Researcher: The site on this target, the copper chaperone PCu(A)C from Advenella, mixes greasy and polar surface. Met55, Val58, Met103 and Met127 want hydrophobic cover, while Ser57, Ser101 and exposed backbone want hydrogen-bonding partners. Arg53, Lys136 and Arg165 are positive, and Glu129 is negative. How can one small helical binder satisfy all of that?
Target sequence: MKKSIIAVSLGLSAVLMSGAYAQHGHNQGHAINFEVTAEKGTNNVSIDKCWIRLMPSVTPSGGFFEIKNNDSTQIAVIKAIETDAFEETMLHRSYMKDGQSGMEMVPEVIVKAGETLHFAPGGFHVMLEKPVSGLKAGDKIQARFVLGTEDKVPVTCELKPVNARSFDH
Starting binder, the first baseline: MDRRYLFFQFIERVSDFEEFLEFAEERGRAGRFSDFFEKVDEADDEEELEEIFEEMFEVIDDDDVELMKEFLRKLQ

Modeller: It brings helix 1 and helix 4 to the site, with a smaller contribution from helix 5. Everything said here about structure or binding comes from computed predictions; none of it has been measured.

Researcher: Trial 1 is Q9H + V40Y. Gln9 is on helix 1 and Val40 on helix 3. What happens?

Modeller: The pair ranks worse, so the baseline stays. Gln9 hydrogen-bonds to target Ser101 and to the backbone of Gly102, and lies against Gly102 and Met103. His9 keeps only packing on Ser101. Tyr40 gains contact with Val162, which evidently doesn't compensate. The poorer fit of His9 may matter, but the edits aren't separated.

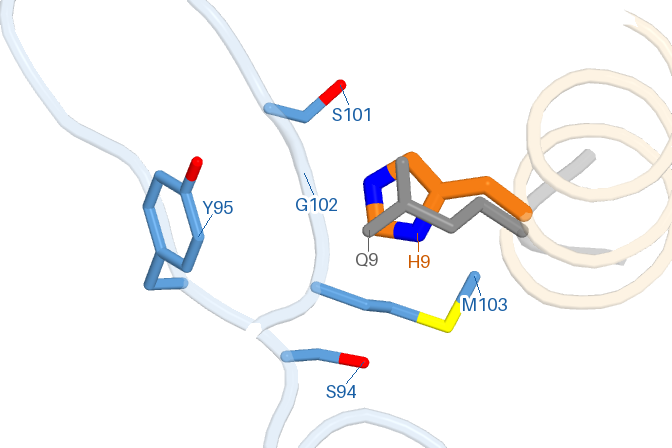
Q9H with target residues Ser94, Tyr95, Ser101, Gly102 and Met103; old side chain gray, new one orange, target blue. Dashes in these pictures mark polar contacts in a single prediction; the description keeps to bonds found in a majority of the models.

Researcher: Trial 2 is E12D, also on helix 1. It keeps the charge and shortens the side chain.

Modeller: This edit is predicted to improve binding, and D12 joins the baseline. Glu12 packs on Pro121 and hydrogen-bonds to the backbone of Gly122. Asp12 keeps both contacts and adds a salt bridge with target Arg53, while its own backbone hydrogen-bonds to Arg165. The new pairing of opposite charges is a likely reason, even though Phe53 and Phe57 on helix 4 lose some contact with Val58 and Thr59.

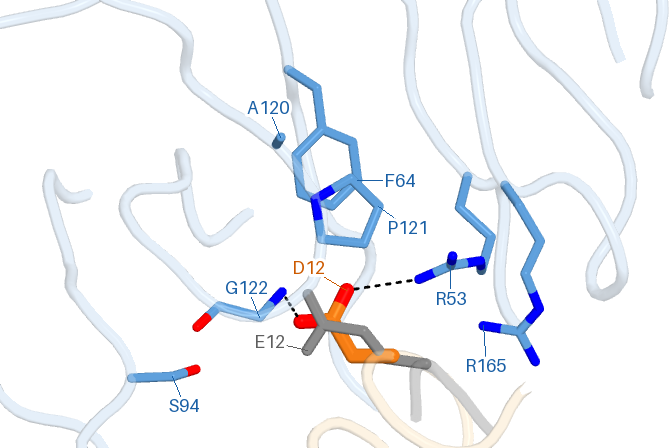
E12D with target residues Arg53, Phe64, Ser94, Ala120, Pro121, Gly122 and Arg165.

Researcher: Trial 3 is F57L, on helix 4. Does the aromatic ring matter there?

Modeller: The score is essentially unchanged, and Phe57 stays in the baseline. Both Phe57 and Leu57 pack on target Val58. Either hydrophobic side chain seems able to cover that valine.

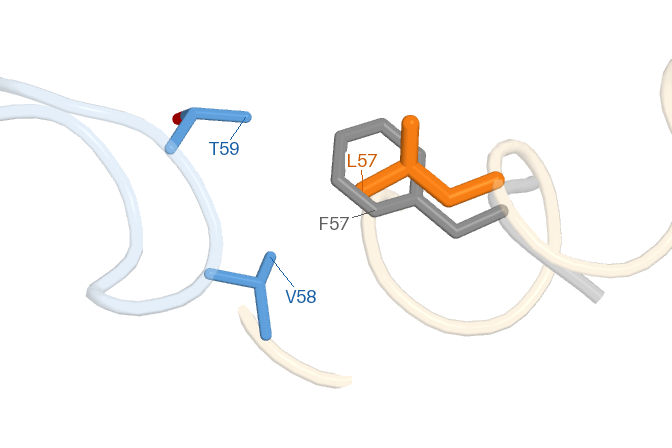
F57L with target residues Val58 and Thr59.

Researcher: Trial 4 is L72A, on helix 5, where Leu72 only grazes Met96 and Ser101.

Modeller: The modelled interaction gets far weaker, and the edit is dropped. Ala72 loses little direct contact, but the backbone hydrogen bonds from Ile11 and Asp12 to target Arg165 disappear, as does Glu46's packing on Lys136. Perhaps the larger leucine helps hold the binder in shape, so that trimming it disturbs contacts elsewhere.

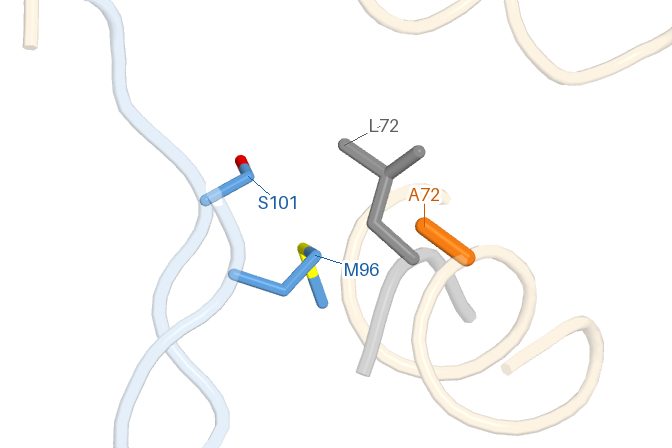
L72A with target residues Met96 and Ser101.

Researcher: Trial 5 is R13T, at the end of helix 1. Is a long, charged side chain needed?

Modeller: Apparently not: the edit scores level with the baseline, which is kept. Arg13 makes only marginal contact with Tyr95, Met96, Gly122 and Arg165, and Thr13 has no steady contact. There was little interaction to lose.

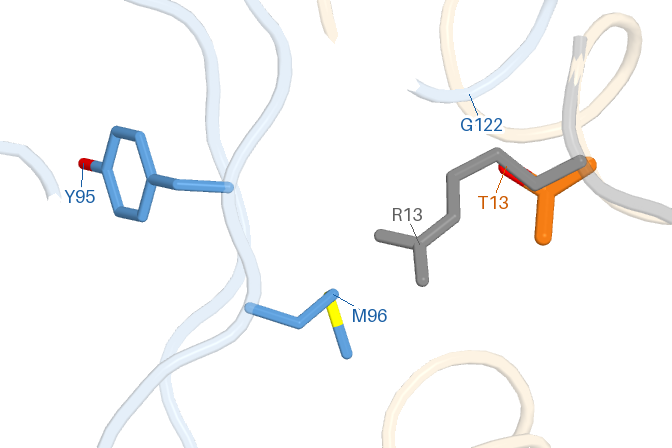
R13T with target residues Tyr95, Met96 and Gly122.

Researcher: Trial 6 is Y5R + L72I. Tyr5 is on helix 1, facing Pro60, Met103 and Met127.

Modeller: Together they are far inferior by the score, so neither is carried forward. Arg5 gains a hydrogen bond to the backbone of Met103 but gives up packing on Pro60 and Met127. Ile72 touches the target about as lightly as Leu72. Replacing an aromatic ring with a charged chain on a greasy patch is a plausible cause, though the pair doesn't prove it.

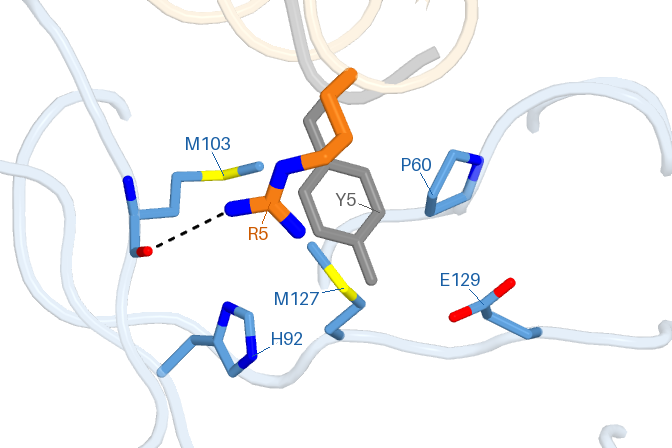
Y5R with target residues Pro60, His92, Met103, Met127 and Glu129.

Researcher: Trial 7 is F7M + Q9L, two helix 1 edits that place different hydrophobic or polar groups near Thr59 and Ser101.

Modeller: The pair ranks better, and M7 and L9 both enter the baseline. Phe7 only brushes Thr59, whereas Met7 packs on it. Leu9 gives up Gln9's hydrogen bonds and its contact with Met103, but still packs on Ser101 and Gly102. Tyr5 also gains a hydrogen bond to Glu129. Better hydrophobic cover may outweigh the lost polar contacts, but this trial can't divide the credit.

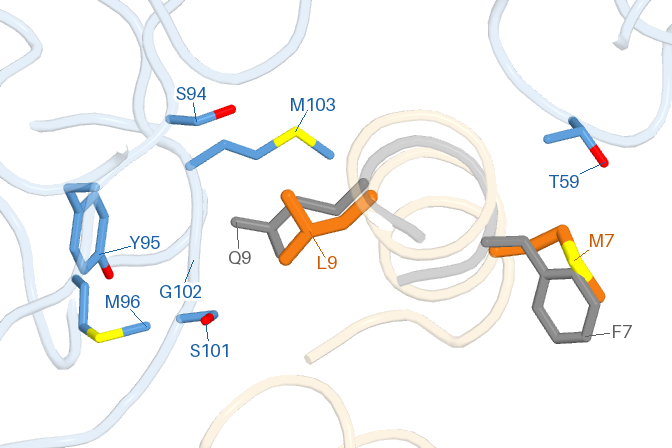
F7M and Q9L with target residues Thr59, Ser94, Tyr95, Met96, Ser101, Gly102 and Met103.

Researcher: Trial 8 is M1F + F57I, joining the flexible start of the chain with helix 4.

Modeller: The two are predicted to weaken binding, and the baseline holds. Phe1 still only skims Ser101, and Ile57 packs on Val58 as Phe57 does. Glu50 even gains a hydrogen bond to the backbone of Val58. The contacts don't explain the drop, nor which edit causes it.

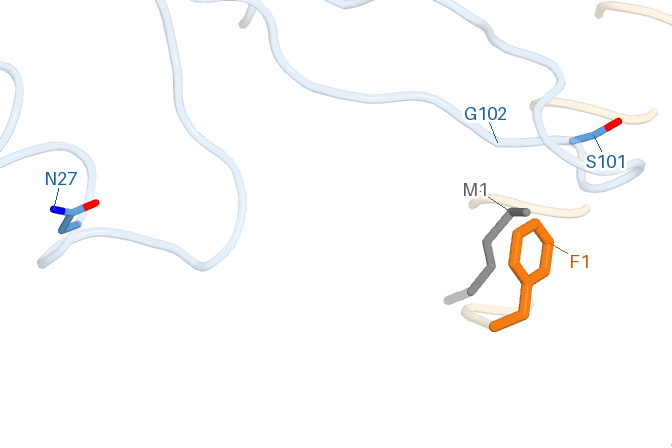
M1F with target residues Asn27, Ser101 and Gly102.

Researcher: Trial 9 is R13Q + K69Q, at the end of helix 1 and on helix 5. Both remove a positive charge.

Modeller: No real change in rank, so both original residues stay. Gln13 remains at the fringe, while Gln69 gains a hydrogen bond to the backbone of Ser101. Against that, Tyr5 loses its hydrogen bond to Glu129. These shifts may offset one another.

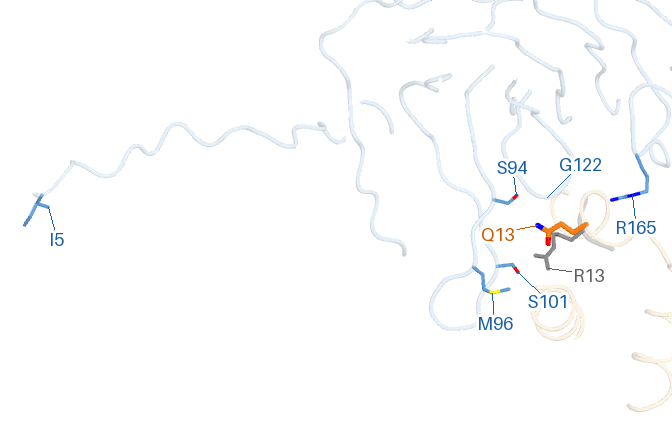
R13Q with target residues Ile5, Ser94, Met96, Ser101, Gly122 and Arg165.

Researcher: Trial 10 is E51D, on helix 4. Does this acid reach the target?

Modeller: It ranks about the same, and Glu51 is retained. Neither Glu51 nor Asp51 has a steady target contact, and the charge is unchanged, so a flat result is unsurprising.

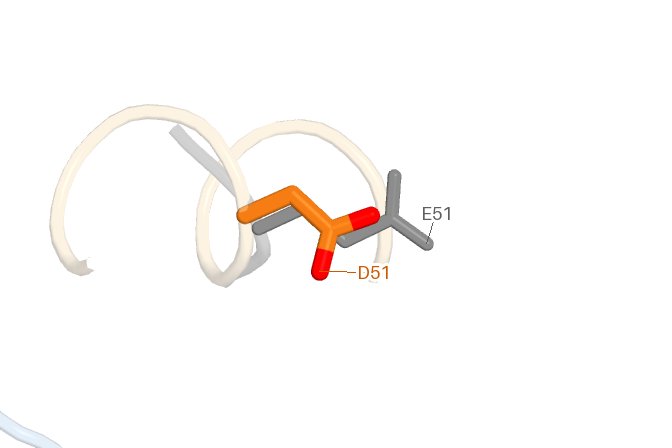
E51D, with no target residue close enough to be drawn.

Researcher: Trial 11 is L49A, also on helix 4. Leu49 lightly touches Pro56 and Val162.

Modeller: Binding is predicted to be severely impaired, and Leu49 remains. Ala49 still grazes Pro56 but no longer reaches Val162. So small a loss at the interface doesn't account for so large a drop. Leu49 may support the binder's own packing, though the contacts can't show that.

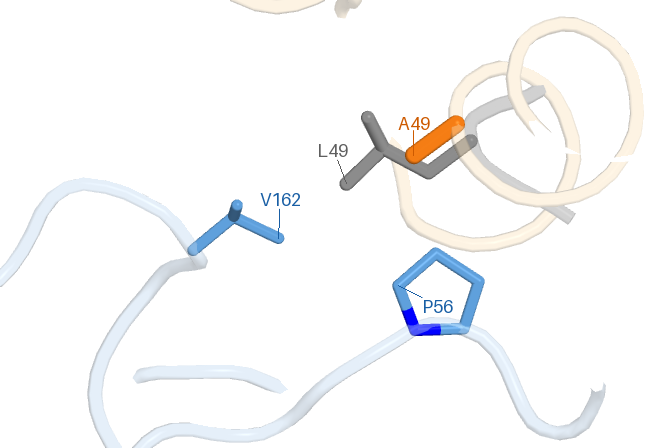
L49A with target residues Pro56 and Val162.

Researcher: Trial 12 is E46L + E50Q, which removes two negative charges from helix 4.

Modeller: The result is a near tie, so the baseline doesn't move. Glu46 packs on Lys136 and hydrogen-bonds to the backbone of Ala137; Leu46 turns to Leu54 and Pro131 instead. Gln50 keeps hydrogen bonds to Ser57 and its backbone, and adds one to the backbone of Val58. New contacts seem to replace the old ones, while Tyr5 loses its bond to Glu129.

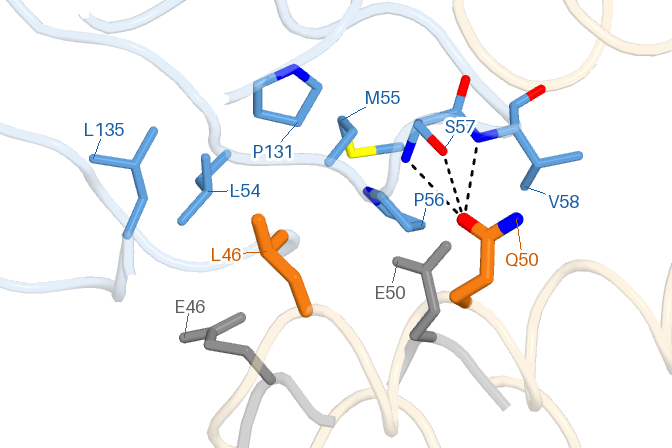
E46L and E50Q with target residues Leu54, Met55, Pro56, Ser57, Val58, Pro131 and Leu135.

Researcher: Trial 13 is K69Q alone, on helix 5.

Modeller: It is neither superior nor inferior by the score, and Lys69 stays. Lys69 has no steady target contact; Gln69 only brushes Gln100 and Ser101, without the hydrogen bond modelled when R13Q was also present. Such light contact probably adds little.

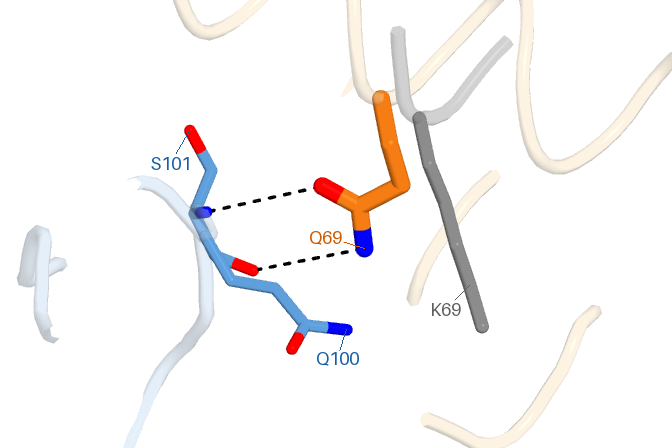
K69Q with target residues Gln100 and Ser101.

Researcher: Trial 14 is Y5W + E46Q. Position 5 stays aromatic, and position 46 stays polar but loses its charge.

Modeller: The modelled interaction is about as strong as before, and neither edit is adopted. Trp5 still packs on Met103 and Met127 and adds His92, but loses Pro60 and the hydrogen bond to Glu129. Gln46 leaves Lys136 and Ala137 for Leu54 and the backbone of Met55. A broad aromatic at position 5 seems to preserve much of the hydrophobic cover.

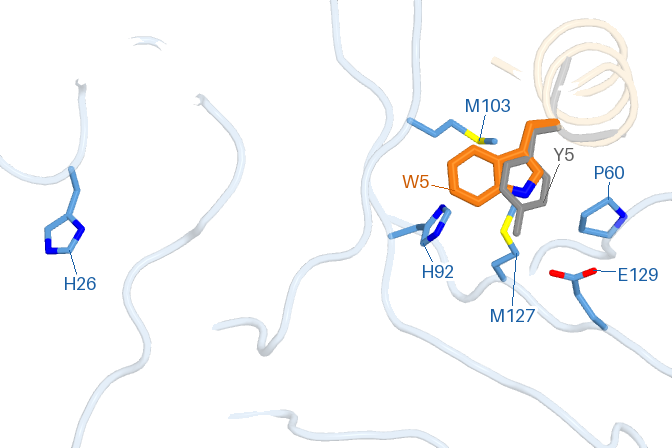
Y5W with target residues His26, Pro60, His92, Met103, Met127 and Glu129.

Researcher: Trial 15 is L9F + L75W. Position 9 gets a bulkier hydrophobic group, and Leu75 is in the loop at the chain's end.

Modeller: This pair ranks far worse, so Leu9 and Leu75 stay. Phe9 packs on Ser94, Ser101 and Met103 but loses Gly102, and Asp12's backbone loses its hydrogen bond to Arg165. Neither Leu75 nor Trp75 steadily touches the target. Phe9 may be too bulky for this spot, but L75W could also contribute.

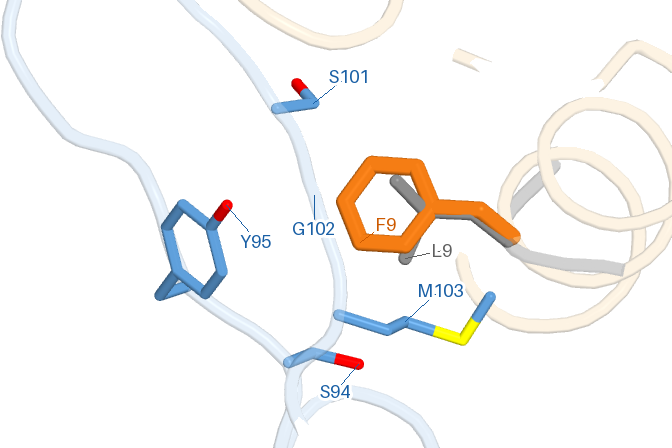
L9F with target residues Ser94, Tyr95, Ser101, Gly102 and Met103, the old binder laid onto the new pose.

Researcher: Trial 16 is M7L, on helix 1. Will another hydrophobic side chain do the same job?

Modeller: It is inferior by the score, and Met7 is kept. Met7 packs on Thr59, while Leu7 barely reaches it; Ile11 also trades packing on Met55 for Arg53. Methionine's longer, unbranched chain may suit this contact better.

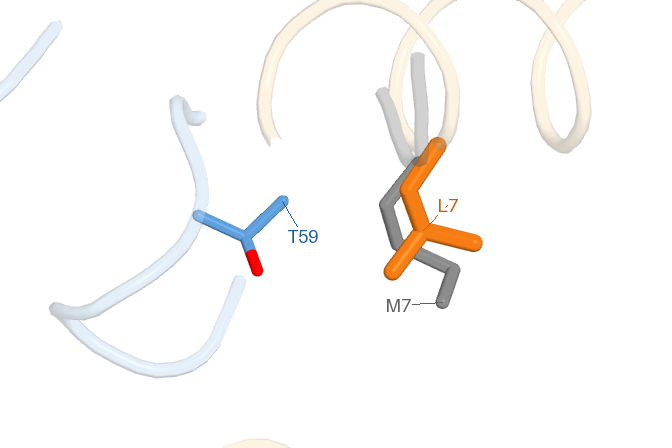
M7L with target residue Thr59.

Researcher: Trial 17 is E50Q alone, on helix 4. Does the negative charge matter beside Ser57?

Modeller: The ranking barely shifts, and Glu50 stays. Gln50 retains packing on Pro56 and hydrogen bonds to Ser57 and its backbone. It loses packing on Ser57, and Tyr5 loses its bond to Glu129. Hydrogen-bonding ability seems to matter more here than charge.

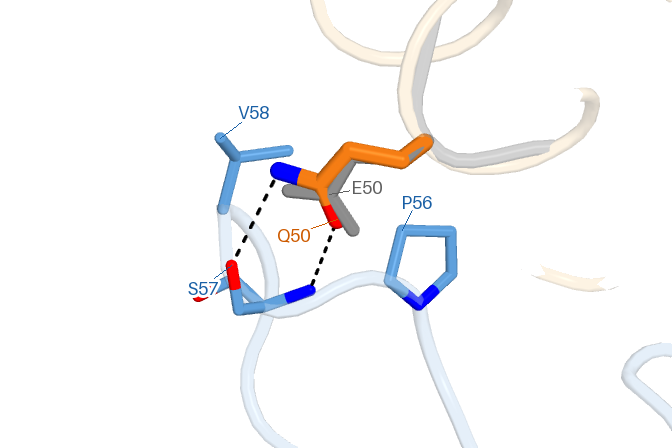
E50Q with target residues Pro56, Ser57 and Val58.

Researcher: So which design stands at the end?

Modeller: The best is the baseline carrying E12D, F7M and Q9L, and it ranks far better than the start.
Final binder: MDRRYLMFLFIDRVSDFEEFLEFAEERGRAGRFSDFFEKVDEADDEEELEEIFEEMFEVIDDDDVELMKEFLRKLQ

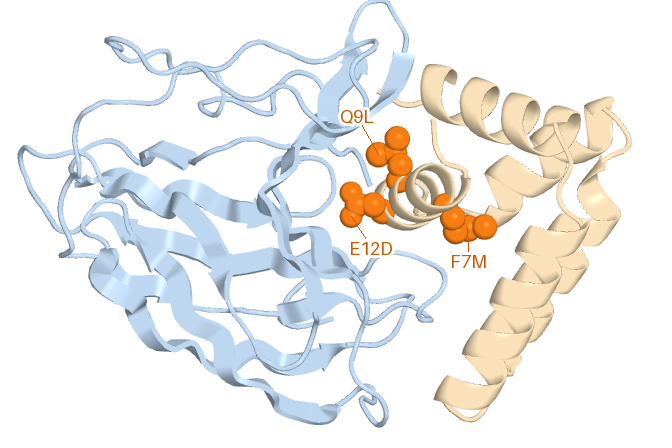
The whole final complex, target pale blue and binder pale orange, with the side chains that differ from the start as orange spheres.

Researcher: What does this target want from a binder?

Modeller: The predictions favor helix 1 as the main contact surface, supported by helix 4. At position 5 they favor a broad aromatic over Met103 and Met127; arginine there came with a large loss, though in a pair. Position 7 favors methionine against Thr59, over leucine. Position 9 appears to suit leucine beside Ser101 and Gly102; histidine and phenylalanine fared worse, but always alongside another edit. Position 12 favors aspartate, which can pair with Arg53.

On helix 4, position 50 wants a side chain that can hydrogen-bond to Ser57, charged or not. Position 57 accepts phenylalanine or leucine over Val58, while isoleucine remains in doubt. Position 46 tolerates glutamate, and leucine or glutamine in the pairs tried. Positions 13, 51 and 69 look permissive to the edits tested.

The clearest things to avoid are cutting Leu49 or Leu72 down to alanine. Both barely touch the target, yet each loss is predicted to be costly, so a residue's direct contacts alone are a poor guide to what can be trimmed.